Biochemist: An aspartate in a loop of our target, a DeoR family transcriptional regulator from Gammaproteobacteria, meets side chains from two helices of a 65-residue minibinder.

The target sequence is: MLKATRQDALLRQLESAGSIGAAEAAEHLGVSEDTVRRDLRELEAAGTLQRVHGGAIPRATPPASYAQRARAAQPGKDSIAQRAAALACDGQLLFLDGGSTALNVARSLSPALHATVVTNAPAVAALLIDHPGVTVYLAGGELNKDLGVTLGSDTTRFLGSFRADISFIGVCALDPDAGLTIPSPQELATKRLMISQSTLVVALADARKLGHAFPYVVAPADAVTDLVTDSEAPKQQLAAYRRLGINIHQ

The starting binder is: MPSQRDIAWQAKQLYEAVRDALARGGSPEEVEAQKERLRELWAQADPDHRYVRSKRAQVKRVLAQ

Folding the sequences together gives this model.
Amino acid sequence: MLKATRQDALLRQLESAGSIGAAEAAEHLGVSEDTVRRDLRELEAAGTLQRVHGGAIPRATPPASYAQRARAAQPGKDSIAQRAAALACDGQLLFLDGGSTALNVARSLSPALHATVVTNAPAVAALLIDHPGVTVYLAGGELNKDLGVTLGSDTTRFLGSFRADISFIGVCALDPDAGLTIPSPQELATKRLMISQSTLVVALADARKLGHAFPYVVAPADAVTDLVTDSEAPKQQLAAYRRLGINIHQ
Amino acid sequence: MPSQRDIAWQAKQLYEAVRDALARGGSPEEVEAQKERLRELWAQADPDHRYVRSKRAQVKRVLAQ
């Protein structure tokens, strides 16, 4: 089979099935597994997919701008936020990340909750002005208007002063093999810091964010303790996260 | 005696230390030393406490590696 024809078949399988298993593809195409791994390496270098252990997954589509995300209604975002907010308990310190899902978590916190929220997202802090029981720390630093968060060494130094019970992390892409990944390096330091400084790491991801990857790795998937997702995430897909020890809330 | 909140926090730190040692090809002695510290800490964990329940699968998985 010609290399170009074989690589086209791999790309079609990726589009239709959402992933490639290297062993299964080799059997289907009548070639060695080494041949498939070489093809996947070439296709990854061309930017058409992301390699993972045992195969490949689609390269994730870059996320919309902050303003676009804030305007777009997304099925399941309210249910994710409500389930995530229900994990918060009195006396806890909570990190809230930026993004529309984390903002919805803040909106969904029980009015009876007595907790501390630490955030680098001004919109989260502003929303919580009206919350009667939550103390808010807002990290300063240079505001990135596209991401809606403060960033930089002063921001991470401030966040590093806290030991959090829970971090609520909005997900650009989460995959059992590729981990938690983002499309640019700008948030690496802050997301890594929030993850490292929290006992429980709650990833907030609708089904569209699962099984994809961007180039910048925030953390391996098993840095996440809990995944809150919507009803659209297939149960078969979620089994891989459970095998990593991740608690699933669907 | 440390609180269950503190046990879960320390377990998170030790879990990551074991993972990091495994990832960088640390000596079997280094990896086992970190695992033993995690086992001793985890023996004090109350299995019904919410933080302990949330961390249990990860602790079990890393100790098995």

How do they fit together?

Structural biologist: Every structure and binding effect here is computed, not measured. That aspartate is the target's Asp222, approached by binder Tyr15 and Arg19 on helix 1 and Gln58 and Arg61 on helix 3. Helix 1 also pairs with the target's Arg163 and Asp165 and lies along its Ile195 to Thr199 stretch, while helix 3 covers target Leu200.

Biochemist: The best design so far is the incumbent, and each step edits it. Is the Trp9 to Tyr variant a stronger binder than the start?

Structural biologist: No, it is predicted to be weaker. On helix 1, Trp9 rests against the target's Arg163, Gln197, Ser198 and Thr199. Tyrosine keeps only Arg163 and Thr199, probably because its smaller ring covers less of the patch. Trp9 stays.

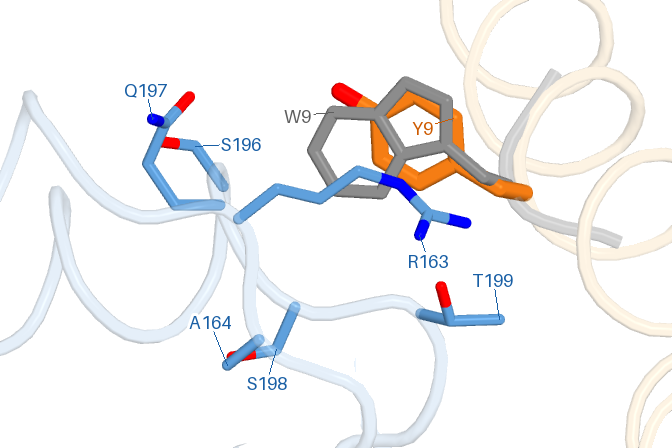
Binder Trp9 to Tyr, with the old side chain gray, the new one orange, and target residues including Arg163 and Thr199 blue. Dashes in these pictures mark polar contacts in a single prediction; the text goes by what most predictions agree on, which may be fewer bonds.

Biochemist: Should we consider Lys12 to Arg a downgrade from the incumbent?

Structural biologist: Yes, a large predicted downgrade, so it is dropped. Both side chains hydrogen-bond from helix 1 to the backbone of target Ile195 and Ser198, but arginine loses the packing against Ser196 and Thr199. Binder Tyr15 also loses its bonds to target Asp222, suggesting that the bulkier tip unsettles the helix in this design.

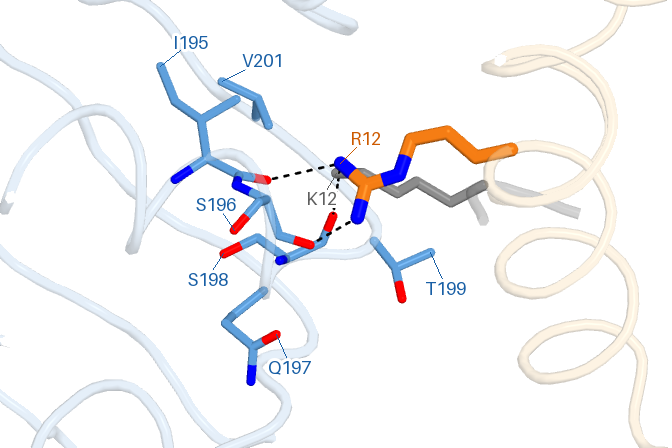
Binder Lys12 to Arg beside target Ile195, Ser196, Ser198 and Thr199.

Biochemist: I'm worried that Trp9 to Phe with Arg61 to Lys might wreck binding. Should I be?

Structural biologist: Yes, binding is predicted to worsen. Phenylalanine misses target Thr199, and lysine keeps the salt bridge to Asp222 but no longer leans on Leu244. Both smaller side chains give up packing, so either could be responsible. Neither is kept.

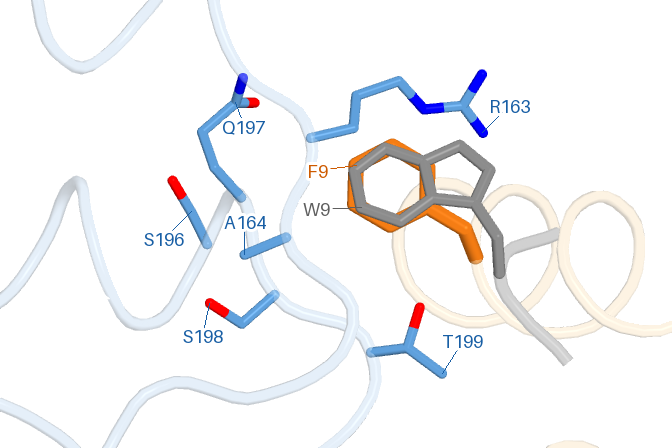
Binder Trp9 to Phe near target Arg163, Gln197, Ser198 and Thr199.

Biochemist: Judge Asp6 to Arg: does binding drop?

Structural biologist: Yes, predicted binding drops. Asp6, early in helix 1, forms a salt bridge with target Arg163, whereas arginine finds no lasting partner. Replacing an opposite charge with a like one is the probable cost, and the incumbent stands.

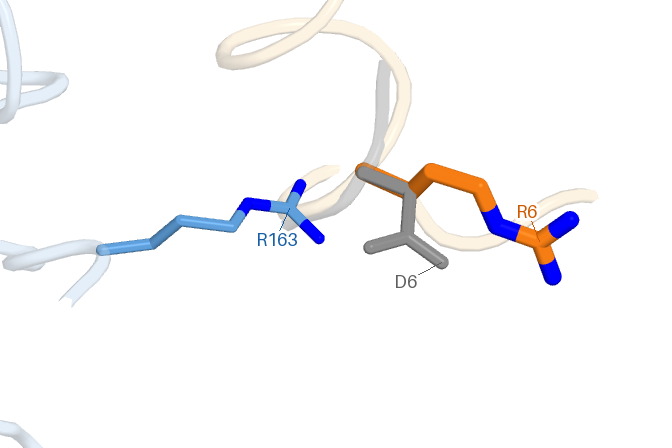
Binder Asp6 to Arg with target Arg163.

Biochemist: Does Arg5 to Asp with Lys55 to Asn make the association less stable?

Structural biologist: Yes, the modelled association becomes less stable. Arg5's salt bridge to target Asp165 gives way to neighbouring negative charges. On helix 3, Lys55 lies against target Leu200, while asparagine only grazes Thr225. Repulsion and lost packing may both contribute, and the pair is discarded.

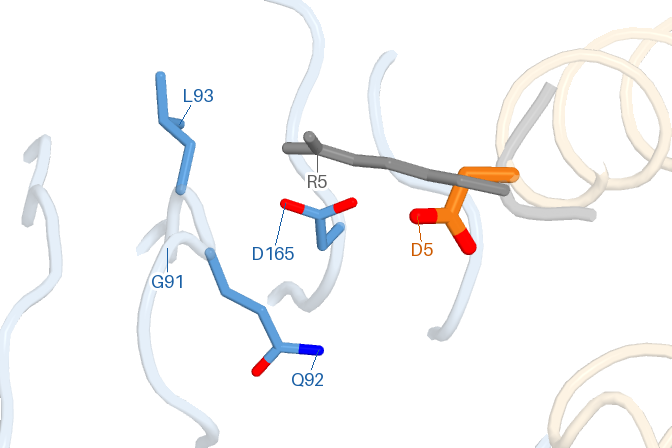
Binder Arg5 to Asp near target Gln92 and Asp165.

Biochemist: Does Trp9 to Gln with Arg19 to Lys give a stronger binder than the incumbent?

Structural biologist: No, a weaker one is predicted, so neither is adopted. Glutamine trades the ring's broad packing for hydrogen bonds to target Thr199 and the Ser196 backbone. Lysine retains Arg19's salt bridge to target Asp222 but loses its packing there and on Pro220. That fits a preference for a large ring at position 9, though the effects cannot be separated.

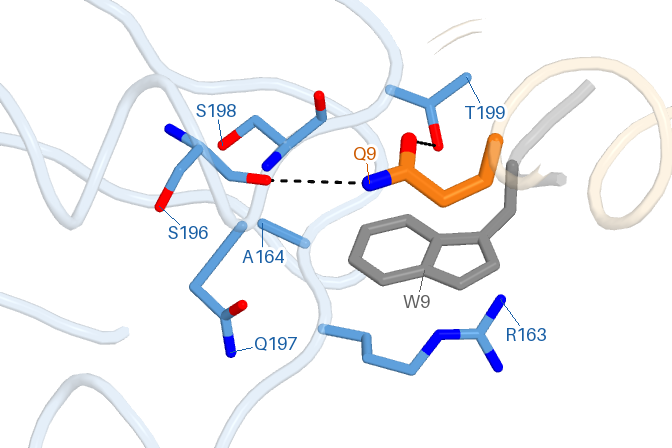
Binder Trp9 to Gln near target Arg163, Ser196 and Thr199.

Biochemist: Would Tyr15 to Ala count as a downgrade?

Structural biologist: No, essentially a lateral move in the predictions. Tyrosine's hydrogen bonds to target Asp222 disappear, but binder Arg61 settles against that aspartate and Lys55 reaches target Thr199, which may compensate. With nothing gained, Tyr15 remains.

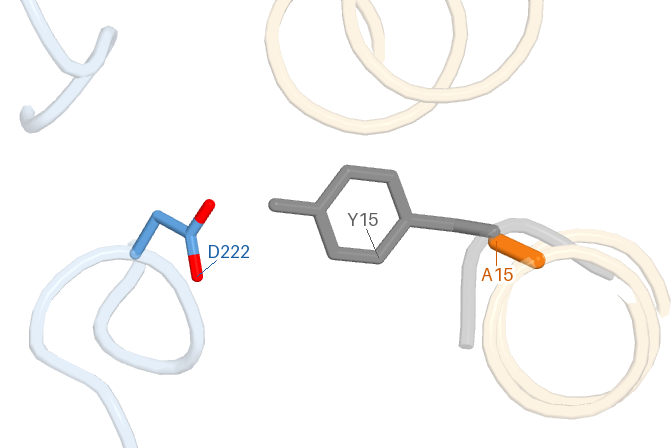
Binder Tyr15 to Ala with target Asp222.

Biochemist: Should I worry that Ala23 to Arg might spoil binding?

Structural biologist: No, it is predicted to enhance it. Alanine makes no lasting contact from this point on helix 1. Arginine is long enough to lie against target Pro220 and form a salt bridge with Asp222, plausibly extending the interface. Arg23 joins the incumbent.

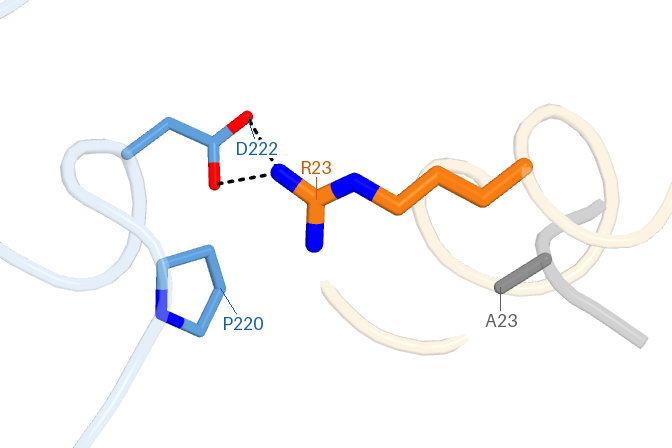
Binder Ala23 to Arg with target Pro220 and Asp222.

Biochemist: Judge Asp6 to Glu together with Ser54 to Arg: does binding fall?

Structural biologist: No, predicted binding climbs, and both carry forward. In the incumbent, Asp6 only brushes target Arg163, and the longer glutamate restores the salt bridge. On helix 3, Arg54 replaces serine's hydrogen bond to target Asp226 with a salt bridge and reaches Leu87, keeping the contacts with Leu200 and Asn247. Either edit could supply the gain.

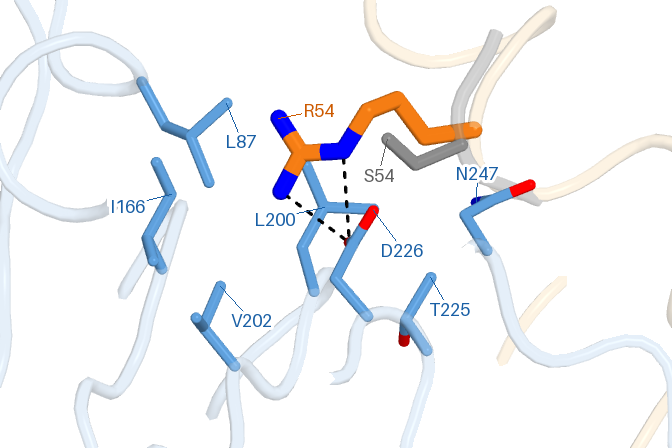
Binder Ser54 to Arg among target Leu87, Leu200, Asp226 and Asn247.

Biochemist: Does Lys12 to Gln with Arg61 to Ala destabilize the complex?

Structural biologist: Yes, it is computed to be less stable. Glutamine touches target Thr199 but loses lysine's bonds to the Ile195 and Ser198 backbone. Alanine gives up Arg61's salt bridge to target Asp222 and its hold on Leu244. Each helix seems to lose an anchor, and both edits are dropped.

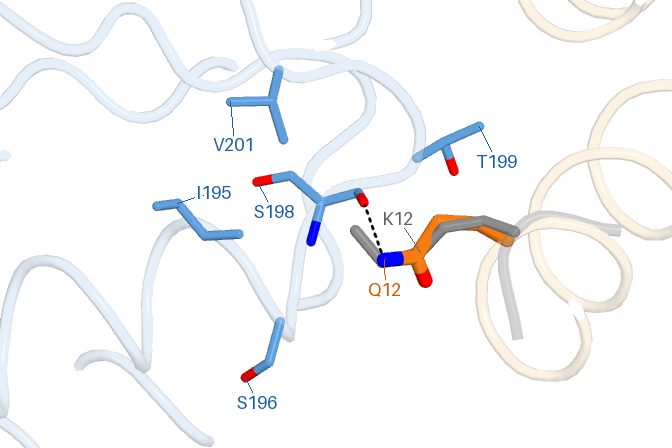
Binder Lys12 to Gln beside target Ile195, Ser198 and Thr199.

Biochemist: Is the Ala57 to Ile variant stronger than the incumbent?

Structural biologist: No, it is predicted to be weaker. Either residue on helix 3 sits against target Gly245, but with isoleucine, binder Tyr51 loses its hydrogen bonds to target Gln92 and Asp165. The branched side chain may shift the helix where it approaches the target closely. Ala57 stays.

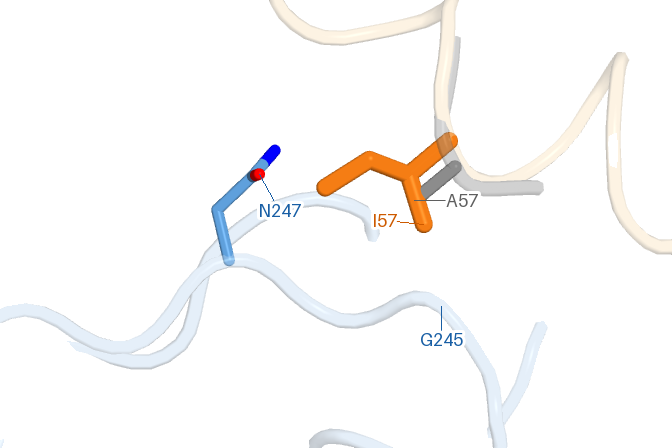
Binder Ala57 to Ile with target Gly245 and Asn247.

Biochemist: I would like to know whether Gln13 to Ser with Arg50 to Leu is a downgrade.

Structural biologist: No, the predicted move is essentially sideways. Gln13 on helix 1 only skims target Ser196, and serine loses that touch. Arg50 on helix 3 rests on target Cys89, while leucine just grazes Cys89 and Gln92. These contacts look peripheral, and the incumbent is unchanged.

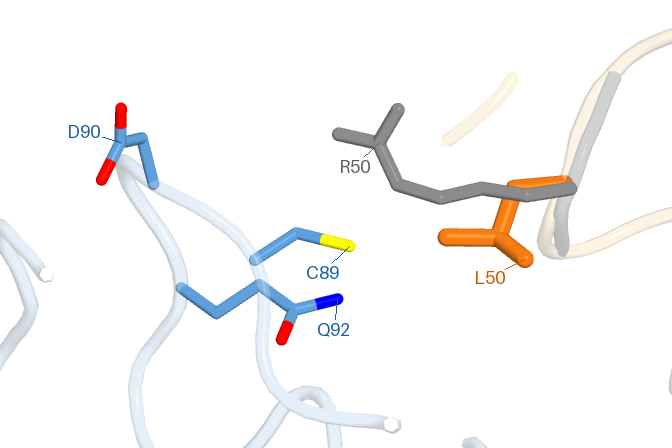
Binder Arg50 to Leu near target Cys89, Asp90 and Gln92.

Biochemist: I'm worried that Lys12 to Arg with Lys55 to Leu might hurt binding. Should I be?

Structural biologist: No, binding is expected to improve, and both are kept. Arg12 leaves lysine's backbone partners, target Ile195 and Ser198, for the backbone of Ala223, while staying against Thr199. Leu55 offers target Leu200 a fully nonpolar partner. Binder Tyr51 now touches that leucine too, and binder Gln13 bonds to the target's Ser196 backbone.

Arginine alone fares far worse in the starting design, so its effect may depend on its neighbours. Leu55 is never tried alone, however, and the incumbent has changed in between, so neither edit earns sole credit.

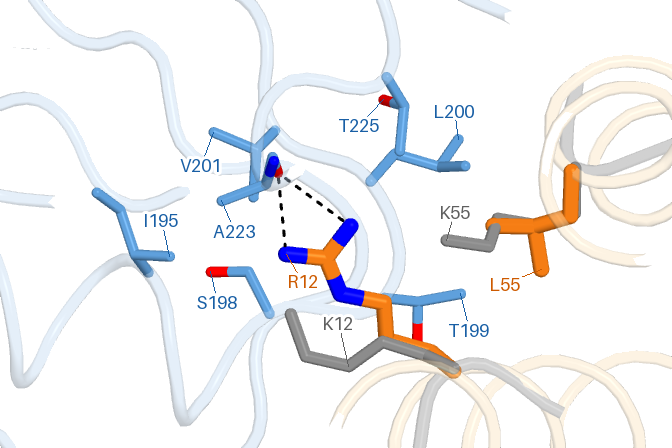
Binder Lys12 to Arg and Lys55 to Leu near target Thr199, Leu200 and Ala223.

Biochemist: Judge Glu16 to Asp with Arg54 to Ala: does binding drop?

Structural biologist: No, it is predicted to hold steady. Shortening Glu16 on helix 1 removes a faint touch on target Ala223. Ala54 loses target Leu87 and Asp226 but keeps Leu200 and the backbone bond to Asn247. A new bond from binder Arg12 to target Thr225 might offset the losses. Neither edit is adopted.

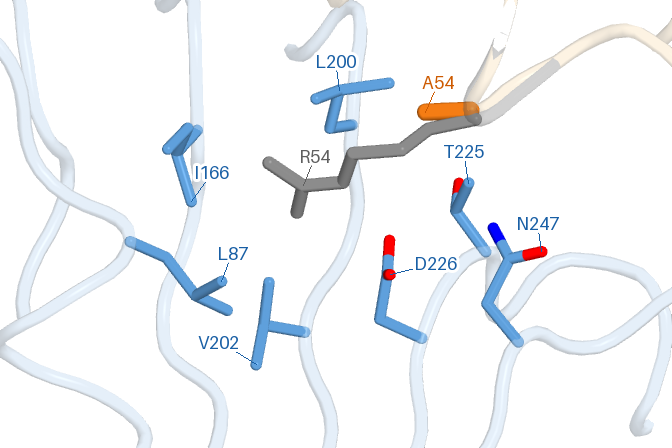
Binder Arg54 to Ala among target Leu87, Leu200, Thr225 and Asp226.

Biochemist: Does Tyr51 to Leu make the association less stable?

Structural biologist: No, modelled stability is about the same. Leucine cannot make tyrosine's hydrogen bonds to target Gln92 and Asp165, yet still fits against Asp165 and Leu200. Packing may be this position's main job here. The incumbent keeps Tyr51.

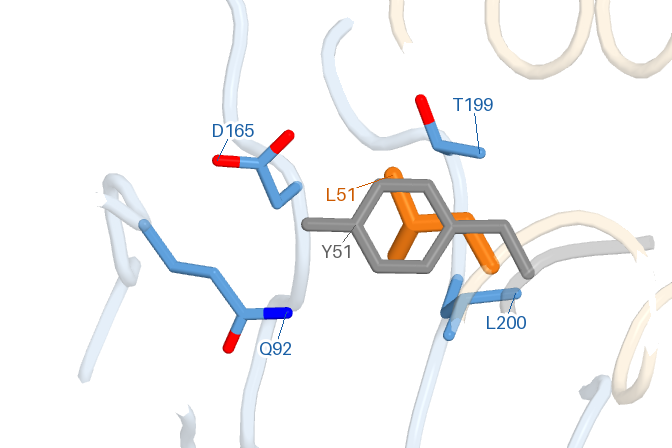
Binder Tyr51 to Leu near target Gln92, Asp165 and Leu200.

Biochemist: Does a step with only Arg54 to Ala give a stronger binder?

Structural biologist: No, it is predicted to be equivalent, so Arg54 remains. Again the contacts with target Asp226 and Leu87 go, while those with Leu200 and Asn247 persist. The salt bridge appears dispensable in this design, which hints, without proving it, that Glu6 matters more in their shared step.

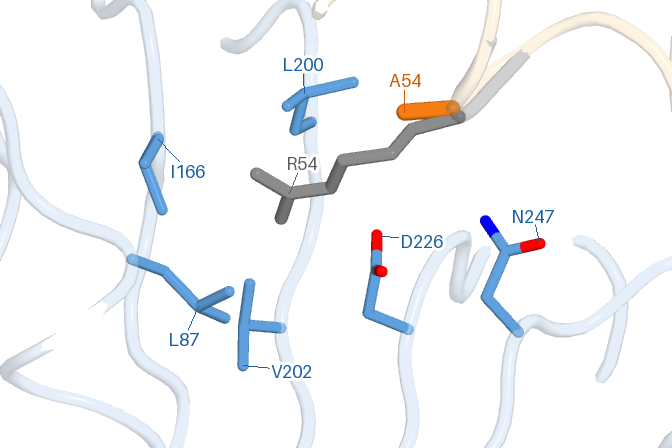
Binder Arg54 to Ala with target Leu87, Leu200, Asp226 and Asn247.

Biochemist: Which design comes out best overall?

Structural biologist: The one carrying Asp6 to Glu, Lys12 to Arg, Ala23 to Arg, Ser54 to Arg and Lys55 to Leu. It is predicted to bind far better than the start, with a confidently modelled interface.

Its sequence is: MPSQREIAWQARQLYEAVRDALRRGGSPEEVEAQKERLRELWAQADPDHRYVRRLRAQVKRVLAQ

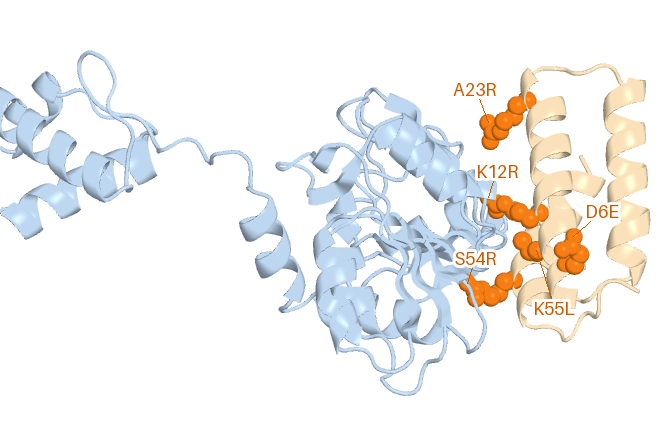
The whole final complex, with the target pale blue, the binder pale orange and side chains that differ from the start as orange spheres.

Biochemist: So what does this target want from a binder?

Structural biologist: The predictions favor matched charges: binder arginines at 19, 23 and 61 around target Asp222, Arg5 opposite target Asp165, and an acid at 6 reaching target Arg163. Of the kept edits, only Arg23 shows its benefit alone. They also favor tryptophan's broad ring at 9, a small residue at 57, and Arg12 bonding to the target backbone in combination with Leu55 on target Leu200. Binder Gln58 grips the backbone too, but is never varied. Positions 15, 51 and 54 each tolerate losing their polar side-chain contacts.

They argue against reversing the charges at 5 or 6, shrinking Trp9, adding bulk against target Gly245, stripping the basic side chains from 12 and 61 together, and putting Arg12 alone into the starting design.